# A helical minibinder against a fungal DUF2867 protein

The target was a DUF2867 domain-containing protein from the leotiomyceta, a large group of fungi. Its binding site was a helical surface rich in aromatic and aliphatic side chains, with a few positively charged residues among them.

Target sequence: MPLAAVRAVALPSESKLRSSYKSAYFIDAYAVTIPPQSGQYKPETLARALFSEPPAWFSLLMWIRDRVMSIFGVKSSTEIQAAAETKGIDTISIFPIISRAENEIIMGENDSHLDFQISILIRENQLSAASKRDNIIKSKEIVAMTVVHCHGFFGKAYIMIIKAFHTMIVKYMLARVPDKITADDH

The binder was a 63-residue miniprotein that faced this site with two helices.

Starting design: SLTKEEKLKRLKEIRDTWFERQEKIYQKAVADGDSEEHLEAIKTFGANMKVMFKDNKEFIENL

This is the structural model for those sequences.
Amino acid sequence: MPLAAVRAVALPSESKLRSSYKSAYFIDAYAVTIPPQSGQYKPETLARALFSEPPAWFSLLMWIRDRVMSIFGVKSSTEIQAAAETKGIDTISIFPIISRAENEIIMGENDSHLDFQISILIRENQLSAASKRDNIIKSKEIVAMTVVHCHGFFGKAYIMIIKAFHTMIVKYMLARVPDKITADDH
Amino acid sequence: SLTKEEKLKRLKEIRDTWFERQEKIYQKAVADGDSEEHLEAIKTFGANMKVMFKDNKEFIENL
């Protein structure tokens, strides 16, 4: 069964994270076309679709991340979620929501080893000019962006490892979103 | 806080659990007829995690 085509794209100039682009240790952006619908897509709905029903290997990665980070006294996902609850901060999956805007939601956490942000941004589909399909001409796209700033050796070492397979994770998870949002007609 | 020896023991326990779960995940994906793209992603995930465990072990040993 074919997954939707995920494309690497230029860093979106309209993102609230734009001021942090130059200082990022790691940054990337990927886009996927989403089908047209009568109502406006909300970034939070798309972000929740992104992390819904994760594959078993993604869940295992998160479990390992928490366990390894605990060895070094770094906040676990449980501690991050508890801190968010104490501050009244909503989360998507384990990621605290930092900012909500009309066309962008930003999640992330600052840590002694690294700061990370995940942006889900909705915009007009940049591939529409030559399309033969009507829904592509009128469709939107999701841009998923990851921004990481490292604080010393631990952060860099951990991100070097995660970066080695990050593209496959983002491409796989993002490619599933179009089907998830069209299948839910309720 | 944890001693060096306790850190190494915990890392080994996590690694052993990961090897076991990773194999089960791969075999289930094969049995379910998952795409070659998904199967290759699982293999690459496994290879990258082996490097991560080795690097973390070396880091702890040099504390």

Nothing here was measured: the structures were predicted, and each effect reflects a computed assessment of the interface. Every mutant was made from the working design, the best one up to that point, and compared with it. Mutations always refer to binder residues.

## Helix 1 beside target W63 and I71

The first mutant combined L11→V and T17→F. Binder L11 had rested against target I71, and T17 against target W63. Predicted binding was reduced. The mutant could not be placed on the target with confidence, so there were no contacts to explain the loss or to assign it to either mutation.

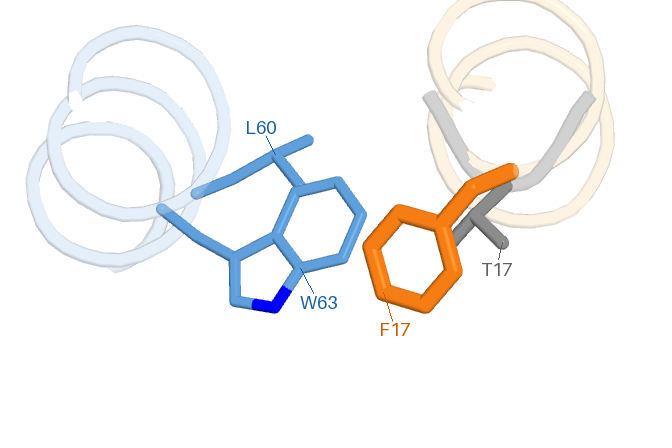
T17→F near target L60 and W63, with the old side chain in gray, the new one in orange and target residues in blue. In every panel, a dashed line is a polar contact in that particular model; the text goes by what most predictions agree on, which may be fewer bonds.

R10→V and L11→M changed two neighbors that both touched target I71. Computed binding went down, and the starting design stayed in place. Again no reliable pose emerged, leaving the cause open.

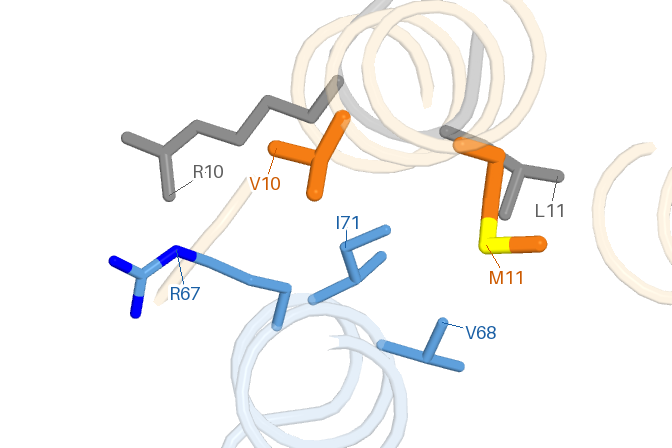
R10→V and L11→M laid onto the earlier design's pose, beside target R67, V68 and I71.

## Helix 2 beside target M168

T44→E replaced a threonine that lay against target M168. This mutant was expected to be a stronger binder, and it became the working design. E44 kept the contact with M168, while binder F45 lost its contact with target F165. Those changes did not explain the gain, although a negative charge may have suited the neighborhood of target K171.

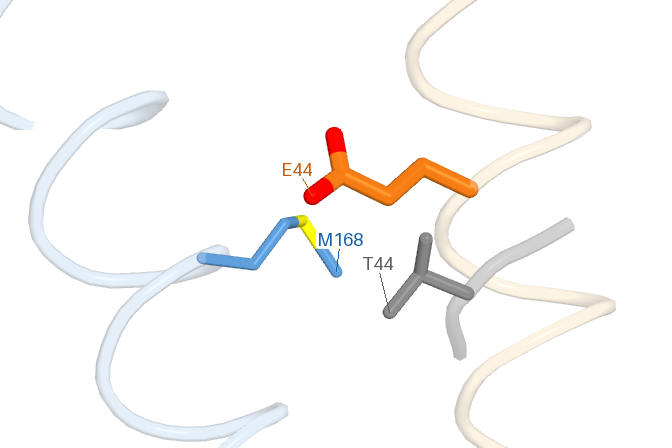
T44→E next to target M168.

## Along the face of helix 1

I25→K altered the far end of helix 1, where the isoleucine met target A56, W57 and L60. Predicted binding fell. The binder adopted a different pose, with K25 only grazing target H151. A charged side chain was probably a poor match for the nonpolar patch that isoleucine had covered.

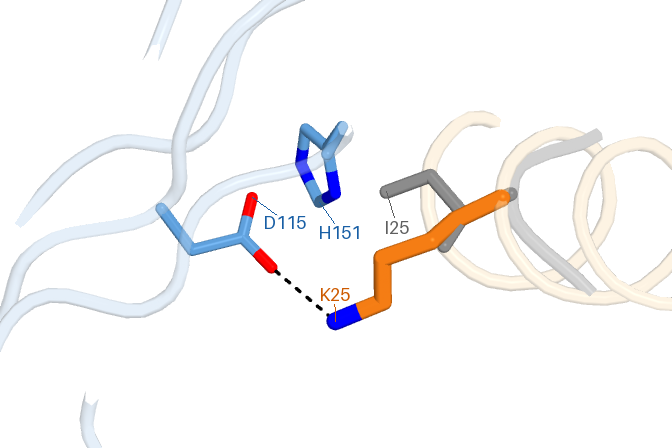
I25→K with the old binder laid onto the new pose, near target D115 and H151.

I14→K changed a residue nestled among target W63, R67, V68 and I71. Computed binding dropped sharply, and no trustworthy pose remained. The earlier contacts suggested a reason: lysine would have put a charge among hydrophobic groups, close to an arginine of the same sign.

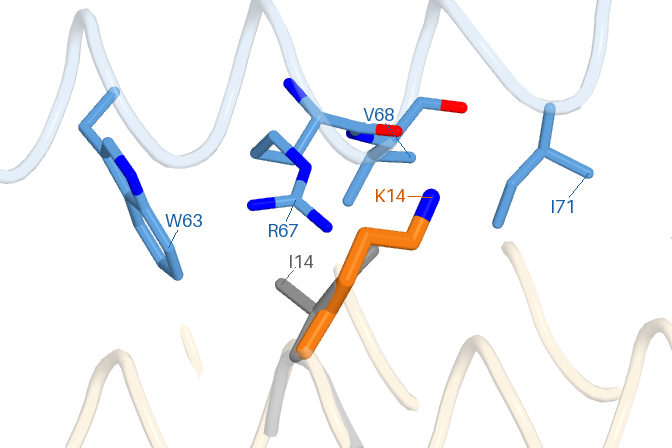
I14→K laid onto the earlier design's pose, among target W63, R67, V68 and I71.

L11→K exchanged the leucine beside target I71, this time with no partner mutation. The result was expected to be a far weaker binder, and its placement was uncertain. Plausibly, the lysine's charge could not stay hydrated so close to this oily stretch of the target. None of these three lysines was kept.

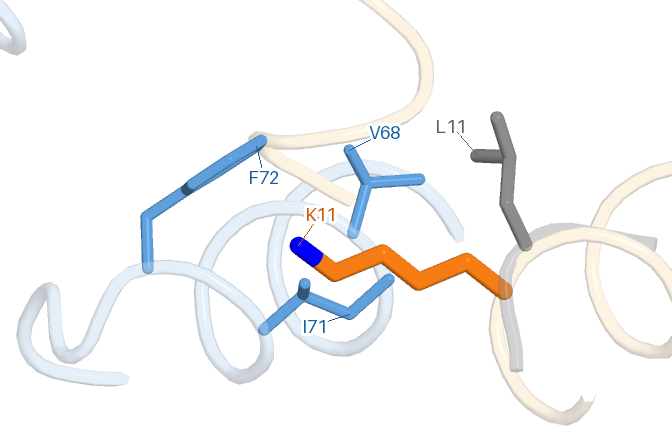
L11→K laid onto the earlier design's pose, facing target V68, I71 and F72.

W18→A swapped a tryptophan that touched target L60 and I64 for alanine. Predicted binding improved, and A18 joined E44 in the working design. Alanine still reached target I64. Binder F45 regained target F165, while binder I25 and I42 lost contact with target W57. The bulky indole may have kept the helices from settling comfortably, so that removing it helped despite the lost contacts.

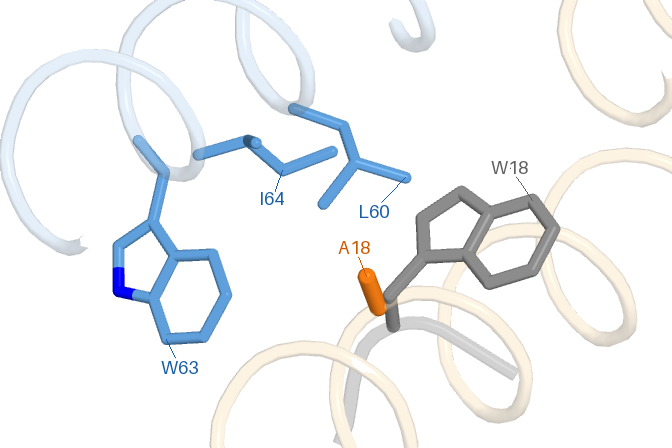
W18→A beside target L60, W63 and I64.

## Around the target's aromatic residues

K7→F and F45→Y came together. Binder K7 had touched target I71, while F45 sat in a pocket of target W57, L60, L61, F165 and M168. Computed binding went down, and the pair was dropped. F7 still met target I71, and Y45 kept its pocket neighbors while adding hydrogen bonds to the backbone of target W57 and L61. Binder M52 and F53 gained target I64, but binder L11 lost target V68 and I71, and binder H38 lost target Y172. Burying a hydroxyl may have cost more than the bonds repaid, though this pair could not separate the two mutations.

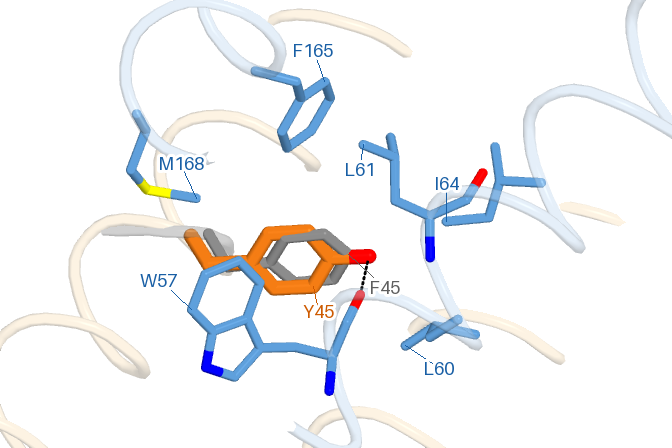
F45→Y among target W57, L60, L61, I64, F165 and M168.

L11→G and F59→V shortened two side chains. L11 had contacted target V68 and I71, and F59 had spanned target F72, F153, F154, A157 and M160. Predicted binding was about unchanged, and neither was adopted. G11 merely brushed target I71, and V59 retained only target F153 and M160. Unless the effects offset each other, neither large side chain was essential here, which suggested that lysine's earlier trouble at position 11 involved more than the loss of leucine.

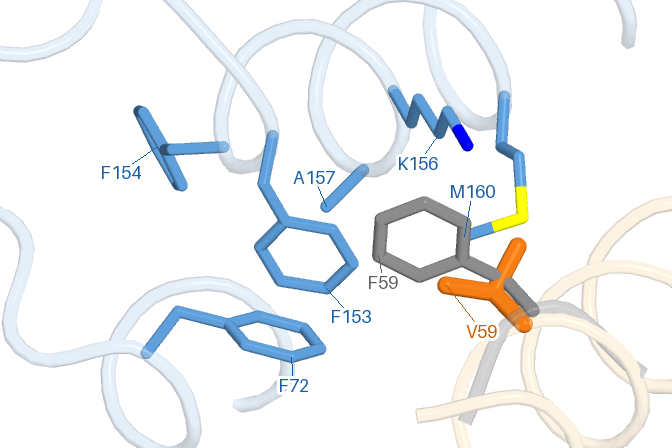
F59→V near target F72, F153, F154, A157 and M160.

N56→I replaced an asparagine in faint contact with target V68, F72, A157, M160 and I161. Computed binding held about level, so the working design stood. I56 packed against target V68 and M160, and binder M52 gained target I64. Meanwhile binder L11 lost target V68 and binder H38 lost target Y172, so gains and losses may have balanced.

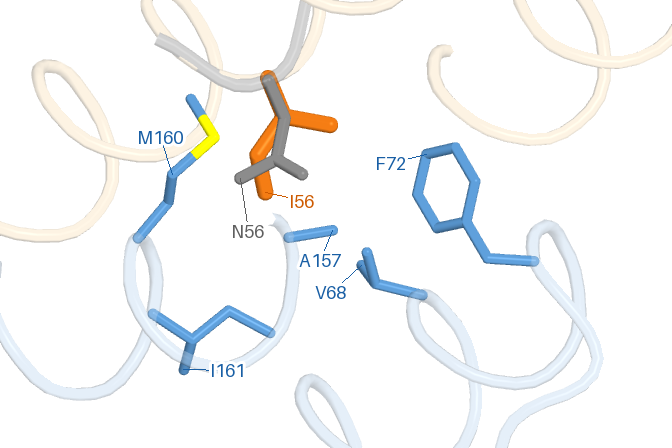
N56→I among target V68, F72, A157, M160 and I161.

T17→I changed the threonine lying on target W63. It made little difference to predicted binding and was set aside. Isoleucine touched the same tryptophan, suggesting that either of these branched side chains could supply the contact.

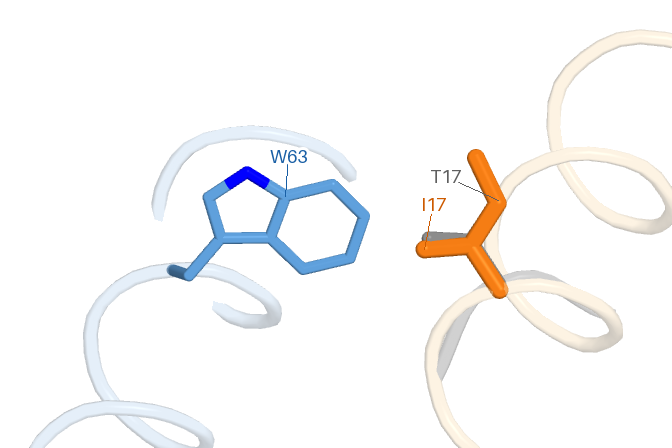
T17→I against target W63.

N56→M returned to the asparagine that skimmed target V68, F72, A157, M160 and I161. This mutant was expected to bind about as well as the working design and was not retained. Methionine made firmer contact with all of those residues. Closer packing alone apparently bought little, perhaps because holding a flexible side chain still carries its own cost.

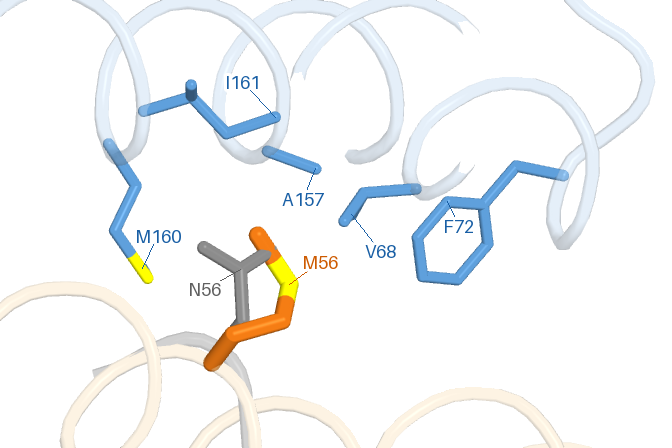
N56→M among target V68, F72, A157, M160 and I161.

Q22→Y and F59→Y introduced a tyrosine on each helix. Q22 had just reached target L60, while F59 lay against target F72, F153, F154, A157 and M160. Computed binding hardly moved, and both were left behind. Y22 remained at the fringe of target L60. Y59 packed against target F72, A157 and M160 and hydrogen-bonded to the backbone of target F153, while binder F53 gained target I64. Trading some aromatic packing for a hydrogen bond may have been an even exchange.

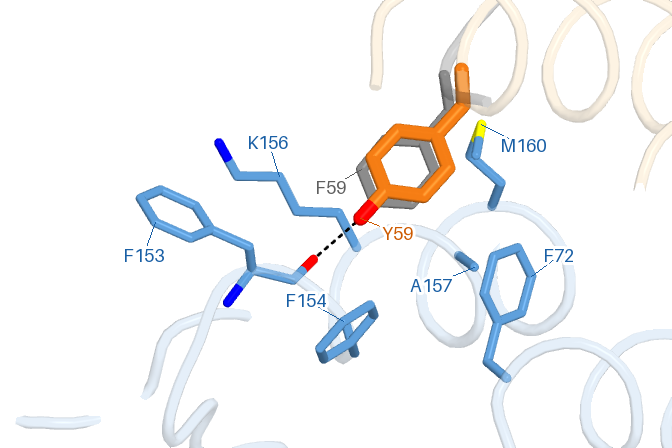
F59→Y near target F72, F153, F154, A157 and M160.

## Along the face of helix 2

M49→F was paired with I60→M. M49 had touched target I64 and F165, and I60 had touched target F72. The mutant was expected to be a weaker binder and was discarded. F49 kept the same partners, but M60 made no consistent contact, and binder L63 picked up target F72. Crowding by the rigid ring at 49 or lost packing at 60 could each have been responsible.

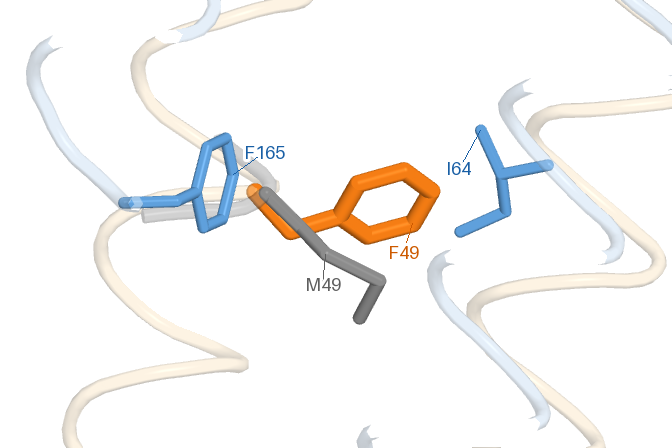
M49→F beside target I64 and F165.

H38→E was combined with N56→I. H38 had hydrogen-bonded to target W57 and leaned on target Y172, while N56 loosely met target V68, F72, A157, M160 and I161. Computed binding went up, and both mutations entered the working design.

E38 had no steady partner on the target, and I56 again packed against target V68 and M160. Elsewhere, binder E44 gained a salt bridge with target K171 and a hydrogen bond to target Y172, binder F45 gained target I64, and binder L11 lost target V68. Since N56→I alone had been neutral, H38→E probably mattered, by itself or together with I56. Replacing the histidine may have let E44 engage its polar partners.

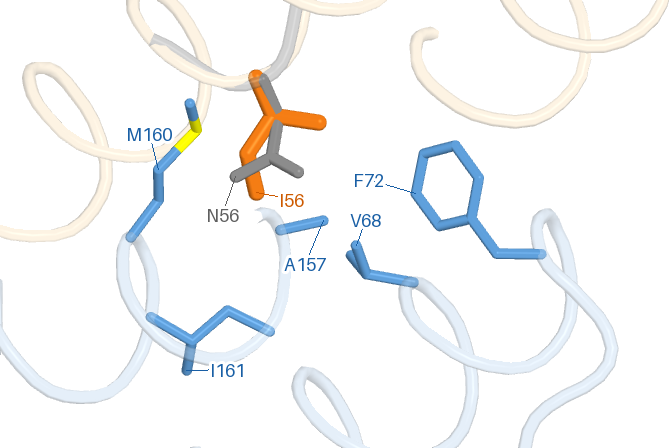
N56→I in the double mutant, with target V68, F72, A157, M160 and I161.

## Around target L60

R21→K changed an arginine that lay across target L60 and W63. Predicted binding was essentially unchanged, and arginine stayed. Lysine touched the same residues, probably because both side chains offer a long hydrocarbon stem while leaving their charge near water.

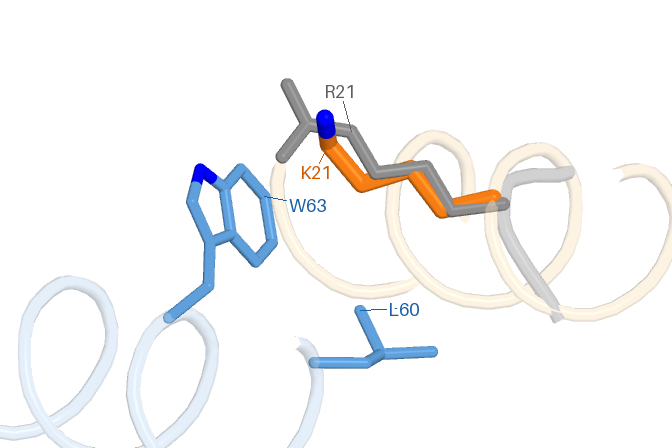
R21→K beside target L60 and W63.

F45→Y, now on its own, altered the ring enclosed by target W57, L60, L61, I64, F165 and M168. Predicted binding was reduced, so phenylalanine remained. Y45 again hydrogen-bonded to the backbone of target W57 and L61, but it lost target I64. Binder E44 also lost its salt bridge to target K171 and its hydrogen bond to target Y172, which now bonded and packed with binder E38. Accommodating the hydroxyl likely shifted the helix or carried a burial cost, consistent with the earlier mutant containing Y45.

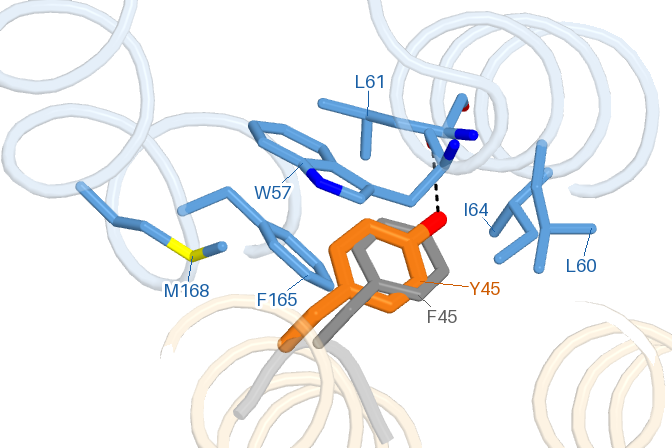
F45→Y as a single mutation, among target W57, L60, L61, I64, F165 and M168.

## What this target wants from a binder

The best design overall carried W18→A, H38→E, T44→E and N56→I. It was expected to be a far stronger binder than the start, and its interface was predicted with confidence.

Final design: SLTKEEKLKRLKEIRDTAFERQEKIYQKAVADGDSEEELEAIKEFGANMKVMFKDIKEFIENL

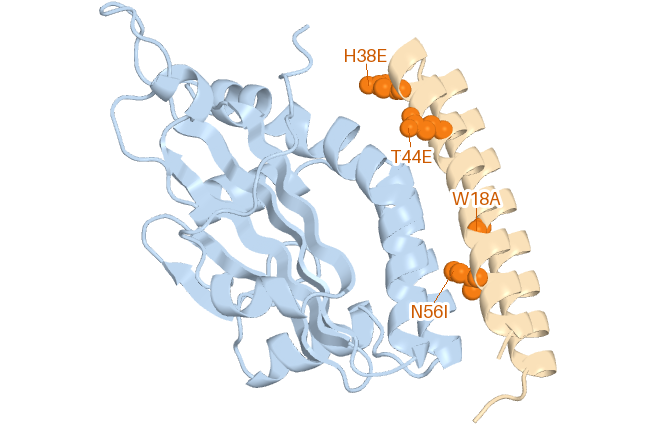
The whole final complex, with the target in pale blue, the binder in pale orange and side chains that differ from the start as orange spheres.

The predictions favored a hydrophobic face spread over both binder helices. On helix 1, that meant aliphatic side chains at I14, against target W63, V68 and I71, and at I25, against target A56 and L60, with a small alanine at 18. On helix 2, it meant phenylalanine at 45 in the pocket around target W57, L61 and F165. Binder M49, M52, I56 and I60 extended that face, though their individual value was less clear. At the edge, the predictions favored glutamate at 44, which reached target K171 and Y172 once E38 and I56 were in place.

Binder positions 17, 21, 56 and 59 tolerated some variation, and extra contacts or hydrogen bonds did not reliably raise computed binding. The changes to avoid were lysine at 11, 14 or 25, the bulk of tryptophan at 18, and a tyrosine hydroxyl at 45.